Mutating a minibinder against a YCII-related protein

A methionine on one of the target's helices lay where both helices of the starting binder met the surface. Around it were more methionines, aromatic rings and prolines, with strands and loops to one side. The target was a YCII-related domain-containing protein from an unclassified Paracoccaceae bacterium, and the binder was an 81-residue minibinder.

Target sequence: MAKFIMAYYHSGKTPATPEEGAAQMERYMTWMMEHQAALIEPQNPLKNKRYITSDGVTEGGKVGSMMGYSIIEAANIDAAQAIVQTCPFLEMGDVELAELIQM

Starting binder: KKKKKKKKKRKLSAKMFKRLLRNFQFFLYLLLKFVENDPSPAERRYRRRLFRDSRRAFFRFLRDLYDEDDVRFFARRFFFR

Predicted complex (target, then binder):
Amino acid sequence: MAKFIMAYYHSGKTPATPEEGAAQMERYMTWMMEHQAALIEPQNPLKNKRYITSDGVTEGGKVGSMMGYSIIEAANIDAAQAIVQTCPFLEMGDVELAELIQM
Amino acid sequence: KKKKKKKKKRKLSAKMFKRLLRNFQFFLYLLLKFVENDPSPAERRYRRRLFRDSRRAFFRFLRDLYDEDDVRFFARRFFFR
Repeated sequence: MAKFIMAYYHSGKTPATPEEGAAQMERYMTWMMEHQAALIEPQNPLKNKRYITSDGVTEGGKVGSMMGYSIIEAANIDAAQAIVQTCPFLEMGDVELAELIQM
Repeated sequence: KKKKKKKKKRKLSAKMFKRLLRNFQFFLYLLLKFVENDPSPAERRYRRRLFRDSRRAFFRFLRDLYDEDDVRFFARRFFFR
């Protein structure tokens, strides 16, 4: 079993109506229950982001920086990808999936 | 694709409710993050409606899985304060 980061990025899409947003919420709760065992750190929202370089600091982070992340456990990258591809967040954003190097 | 599961209404513990509530709050944060930090009146109305409808969906989801009295108990204690 390996660990993977699911980094959440907003694509600029918004639910057309609050009702559609609520429907997405219901699908997300179902997805979370289905994959509960794999979601070892299901919710890591971010705040107070700063993008820091040798030239300065951008408060709020880099434009388009991740909103938050989850940590999942799966047998391999293909299994992790299958979990991510059914995630309802993909209706409004994108997920960058990467394996954590275990050291 | 129907998963055929025998659904029995489970007791809803405080621990499980808090876990599910955190998942709800996280996805709600993801839904709302795309909205500007200084919203217009129309954007505020959208956010209020989204929160209301999402909360209703969350409790509908809970009622489908958990004992109705347990769900009602937590709804009163976490959303009226």

Nothing here was measured: the structures were predicted, and each mutation's effect was inferred from the modelled interface. Every mutant was built on, and compared with, the best design so far, which I call the reference. Mutations are always in the binder.

Under F24Q and F26L, both in the first helix, predicted binding was worse. Q24 still lay against target M25 and also reached M29. L26 kept target Q43 and P45 but lost Y8, and binder Y29 lost its hydrogen bonds to the target backbone. Removing aromatic surface may have loosened the helix's fit, though either mutation could be responsible.

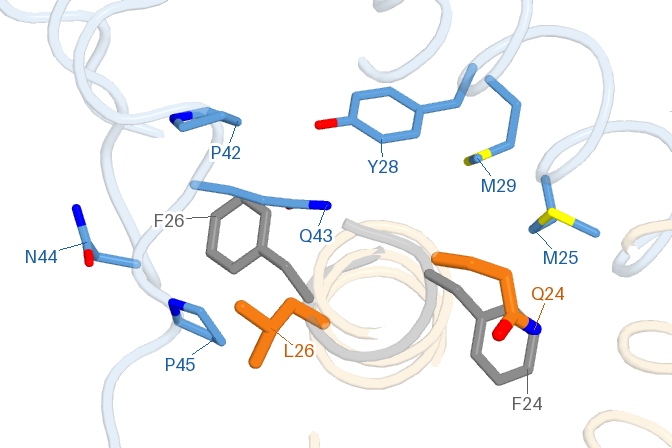
F26L and F24Q near target M25, M29, Q43 and P45, with old side chains gray, new ones orange and target residues blue. These views use one predicted model apiece and draw its polar contacts as dashes; the discussion ignores those that don't recur across predictions.

Against the reference, K33A with A57L likely lost on predicted binding. In the first helix, K33 had rested on target M67, which alanine hardly reached. In the second, the leucine met target A22 where A57 had met E26. Lost packing on M67 is a plausible cause, but the two changes were not separated.

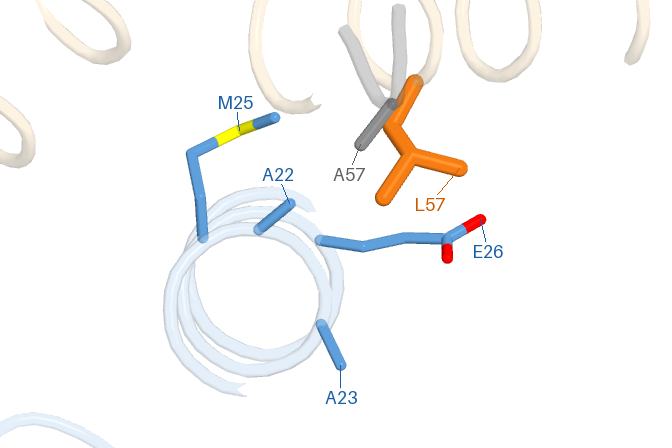
A57L beside target A22, A23, M25 and E26.

The computed change in binding for F26L with Y46R was a large decrease. F26 had packed on target Y8, Q43 and P45, while Y46, in the second helix, had covered T17 and P18 and hydrogen-bonded to the P15 backbone. The mutant could not be placed with confidence, so its contacts offer no explanation.

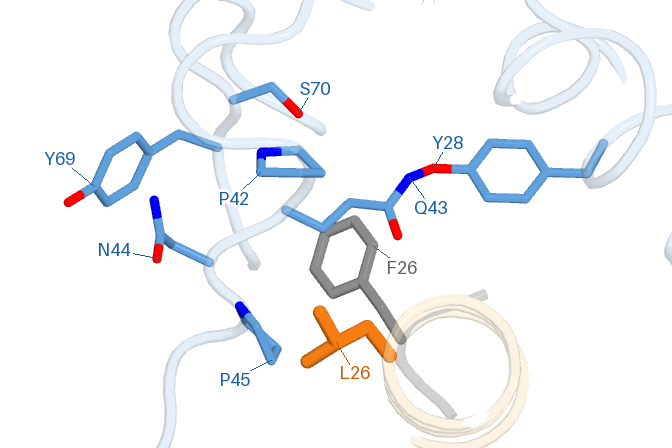
F26L with target Y28, Q43, N44 and P45.

With R22G and L28V in the first helix, modelled binding was weaker. The original residues only grazed target Q43 and M25, and their replacements made no consistent contact. Binder F27 also came away from target F89. Glycine and valine both favor a helix less than the residues they replaced, so the cost may have been indirect.

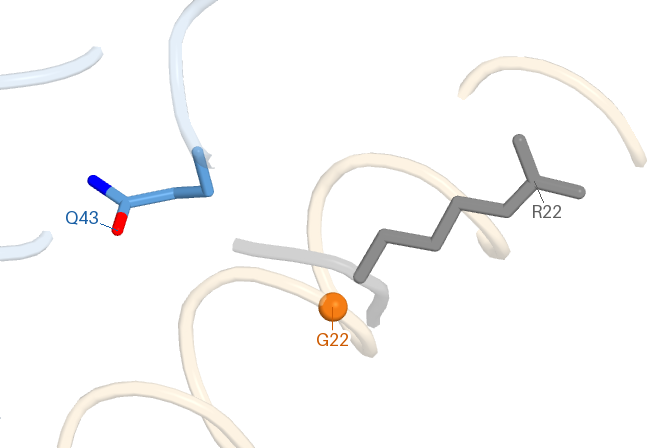
R22G near target Q43.

N23D alone was predicted to bind less well than the reference. The aspartate sat against target M29 and M32 just as the asparagine had, although binder F27 again lost target F89. I would infer that a negative charge was poorly accommodated against these nonpolar methionines.

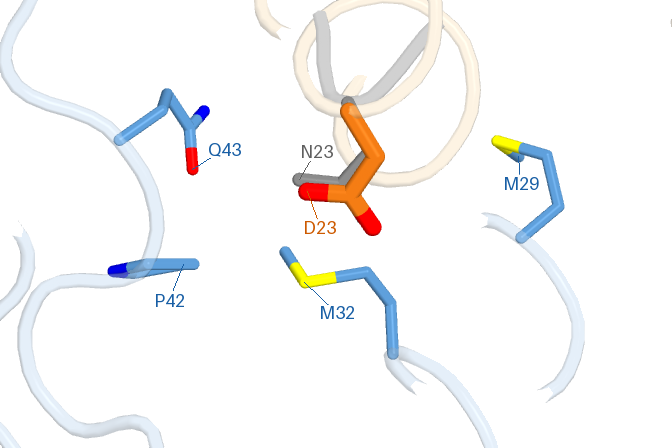
N23D among target M29, M32, P42 and Q43.

For R49F, in the second helix, there was essentially no predicted change in binding. Arginine and phenylalanine both packed on target P18, suggesting that the arginine's aliphatic stem served as well as a ring. The reference stayed as it was.

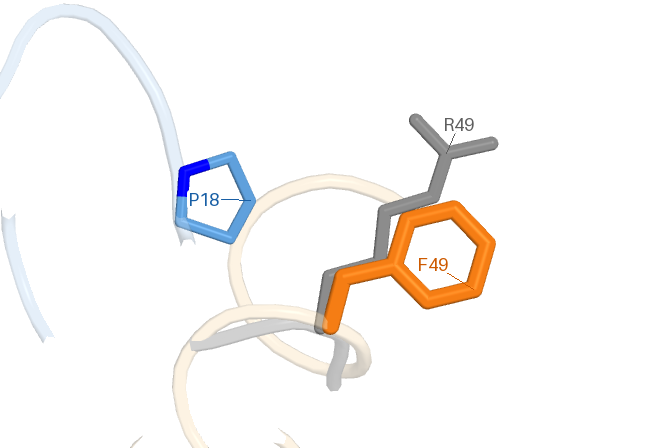
R49F beside target P18.

Under L50H, binding was expected to be worse. The leucine had covered target P18 and G21; histidine kept G21 but exchanged P18 for P15. Nearby, binder Y46 lost target T17 and P18. A flat, polar ring seems to have fitted this small nonpolar patch less well than leucine.

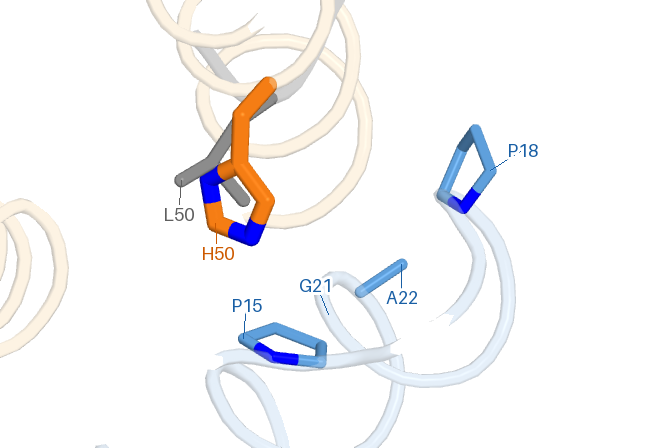
L50H with target P15, P18, G21 and A22.

Y46F with R60K likely tied with the reference on modelled binding. F46 gave up the hydrogen bond to the target P15 backbone but packed on P15, T17 and P18. Farther along the second helix, K60 preserved the salt bridge to target E26. The chemistry was largely conserved, and neither mutation was kept.

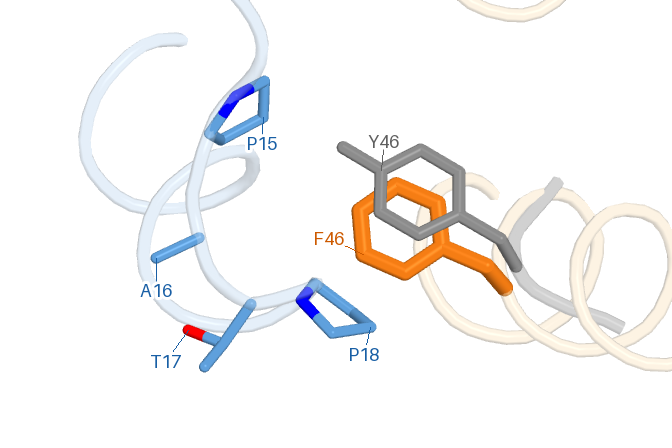
Y46F against target P15, A16, T17 and P18.

The predicted effect of L30I with S54Y was a large drop in binding. I30, in the first helix, added target H10 and M92 to the leucine's M67 and F89. In the second, Y54 packed on target G21, A22 and M25 and hydrogen-bonded to the G21 backbone, where serine had made little contact. Yet binder F27, Y29 and F34 all lost interactions. The altered shapes may have displaced their neighbors; extra contacts did not mean a better fit.

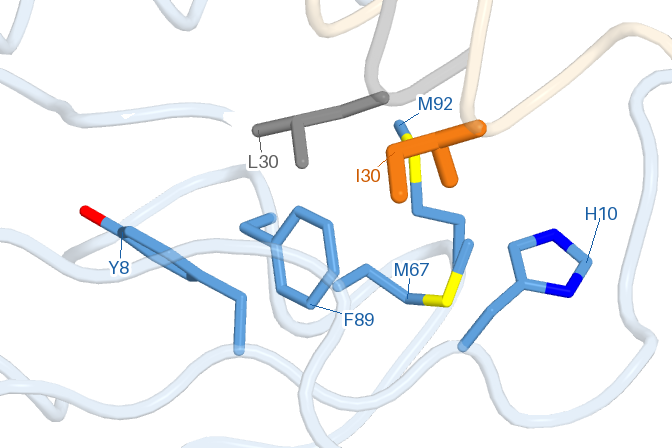
L30I among target Y8, H10, M67, F89 and M92.

Under K33Q, F34A and N37E, toward the end of the first helix, predicted binding was better. Q33 stayed on target M67, A34 surrendered most of the ring's packing on H10, T14 and P15, and position 37 made no stable contact before or after. These contacts do not explain the gain or assign it to one mutation. All three were carried into the new reference.

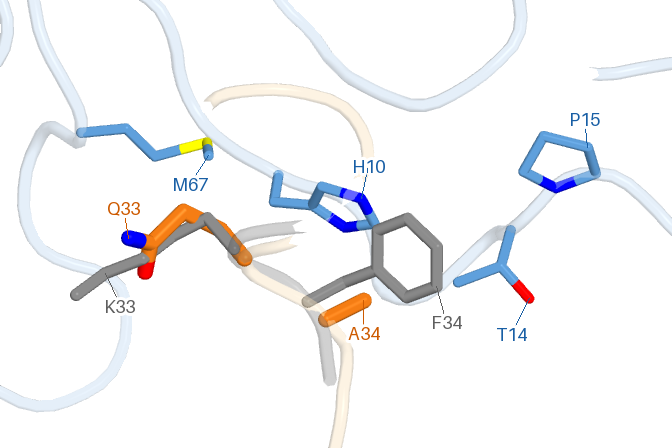
F34A and K33Q near target H10, T14, P15 and M67.

Against that reference, F27Y with P41K likely won on predicted binding. Y27 retained the phenylalanine's packing on target Q24, M25, Y28, F89 and M92, and added hydrogen bonds to Q24 and the F89 backbone. In the binder's loop, where proline had no lasting contact, K41 hydrogen-bonded to target T14 and lay along P15 and A16. Either could have helped by finding new polar partners, and both were kept.

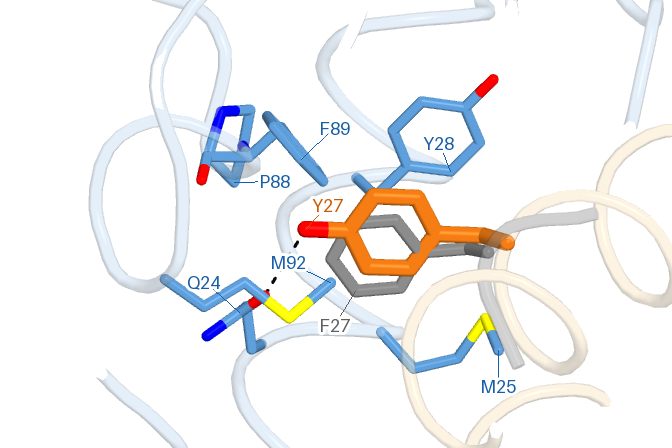
F27Y among target Q24, M25, Y28, P88, F89 and M92.

The computed change in binding for Y46F, now on its own, was an increase. The ring lost its hydrogen bond to the target P15 backbone, kept T17 and P18, and gained A16. Evidently the hydroxyl was dispensable. The earlier tie involved R60K and a different background, including the loop before P41K, so the benefit may depend on context. F46 joined the reference.

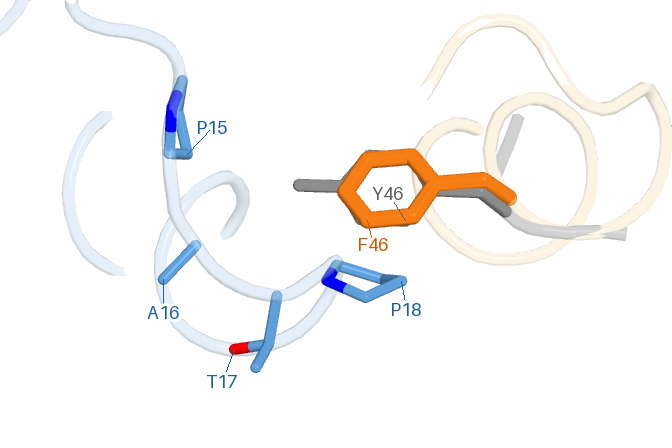
Y46F beside target P15, A16, T17 and P18.

Under A57Y, modelled binding was about the same. The alanine by now rested on target A22, and tyrosine extended to A23 and E26, while binder L31 lost target M25. There was apparently room for a ring but no net reward, and alanine stayed.

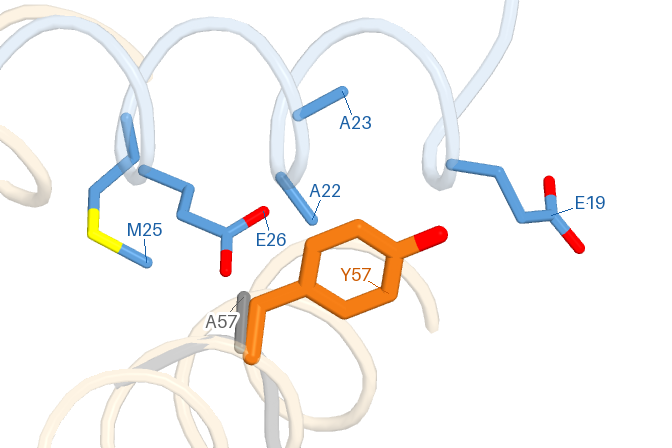
A57Y with target E19, A22, A23, M25 and E26.

Compared with the reference, D53A likely lost on computed binding. D53, in the second helix, sat close to target E19, so removing its charge might have relieved repulsion. The alanine only brushed target P18 and A22, however, and distant binder R19 lost its hydrogen bonds to the target Q36 and L39 backbones. The local contacts do not account for the result.

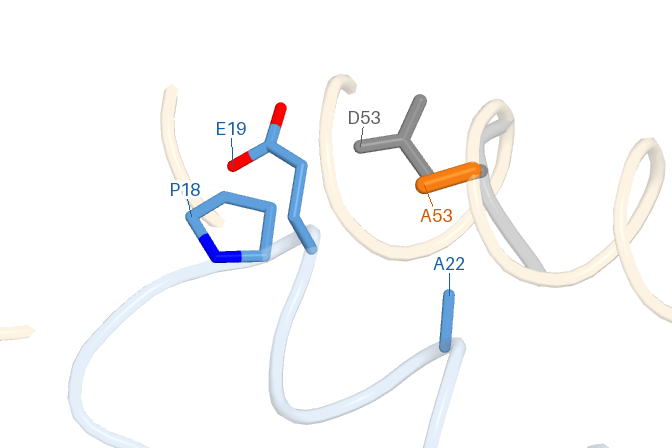
D53A near target P18, E19 and A22.

For F26L with Q33Y, the prediction was a large decrease in binding. L26 held target Q43 and P45 but lost Y8, Y28 and N44. In the current reference, Q33 hydrogen-bonded to target K49 and the backbones of L46 and M67; tyrosine packed on H10 and M67 but made none of those bonds. Both losses probably mattered. Every mutant containing F26L had fared worse, though it was never tested alone.

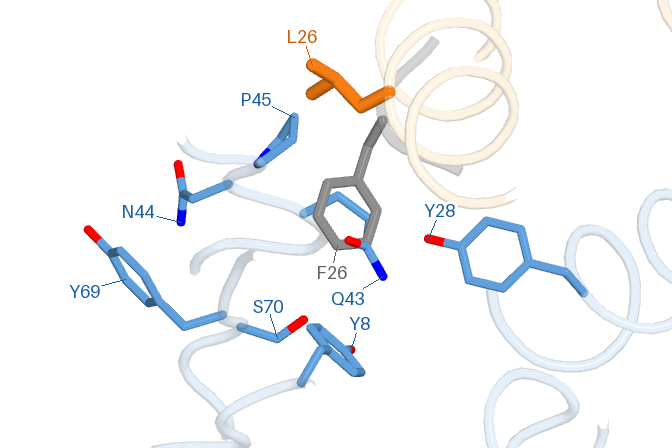
F26L among target Y8, Y28, Q43, N44 and P45.

Under Y27M, E37K and F61Y, binding was predicted to be far worse. Methionine kept target M25, Y28 and M92 but lost Q24, F89 and both of the tyrosine's hydrogen bonds. E37 had by now gained a hydrogen bond to target H10 and contact with G61, neither of which lysine retained. Y61, in the second helix, covered target M29, T30 and M33 as before. That points toward positions 27 and 37, without proving either.

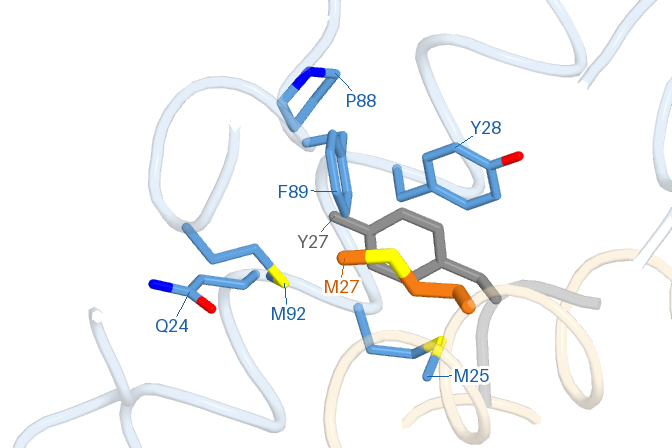
Y27M with target Q24, M25, Y28, P88, F89 and M92.

Against the reference, A34E was predicted to bind more weakly. Alanine had tucked against target H10, whereas glutamate left it and merely skimmed K49. Binder R19 also lost its hold on target Q36 and L39. A charged side chain may suit this spot poorly; size alone is a doubtful explanation, since phenylalanine had once packed there.

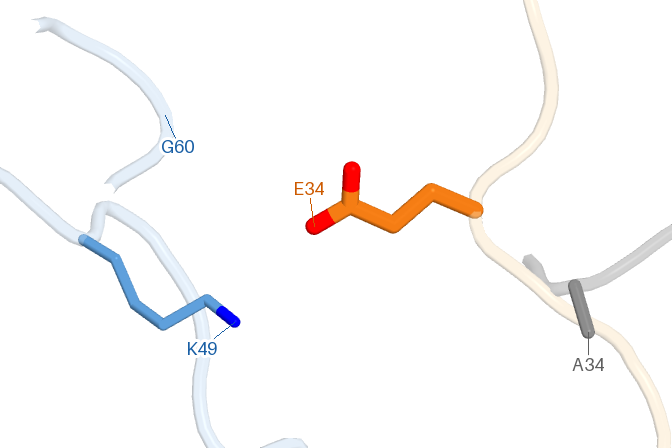
A34E near target K49 and G60, with the old binder laid onto the new pose.

The computed change in binding for F24V, L31F and A34D was a large decrease. V24 kept target M25 and added M29. F31 traded the leucine's target G21 and M25 for T14, P15 and a backbone hydrogen bond to H10, while keeping M92. D34 lost H10, and binder L20 and N23 came off target M29. The first helix may have shifted, but no single mutation can be blamed.

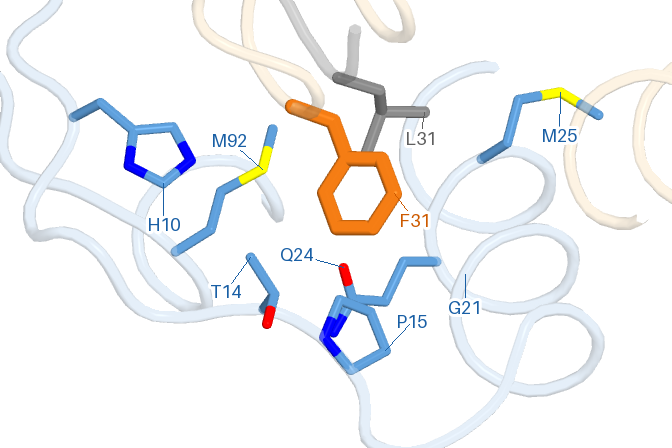
L31F among target H10, T14, P15, G21, Q24, M25 and M92.

The best design therefore carried F27Y, K33Q, F34A, N37E, P41K and Y46F. Its modelled interface was confident, and it was predicted to bind far better than the start.

Final binder: KKKKKKKKKRKLSAKMFKRLLRNFQFYLYLLLQAVEEDPSKAERRFRRRLFRDSRRAFFRFLRDLYDEDDVRFFARRFFFR

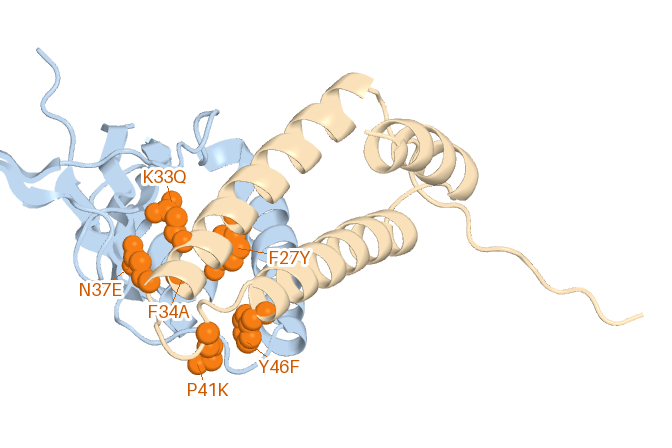
The final complex, with the target pale blue, the binder pale orange and side chains that differ from the start as orange spheres.

For this target, the predictions favor a nonpolar core with well-placed hydrogen bonds around it. In the first helix, that means a ring at binder position 26 against target Y8 and P45, and tyrosine at 27, packing among M25, Y28, F89 and M92 while bonding to Q24 and the F89 backbone. Binder L20, F24, L30, L31, F58 and F61 cover the target's methionines, with neutral N23 beside M29 and M32. At the rim, the favored combination is binder Q33 bonding to target K49 and nearby backbone, A34 and E37 beside H10, and K41 along T14 to A16. Target P18 is best covered by binder F46 and L50, while binder R19 and R60 pair with target E41 and E26. Binder positions 49 and 57 tolerated rings without gain.

The predictions argue against acidic side chains at binder positions 23 and 34, histidine at 50, and replacing D53 with alanine merely because it faces a like charge. Less certainly, since those mutations came in groups, they discourage giving up the rings at 24, 26, 27 and 46 or combining isoleucine at 30 with tyrosine at 54.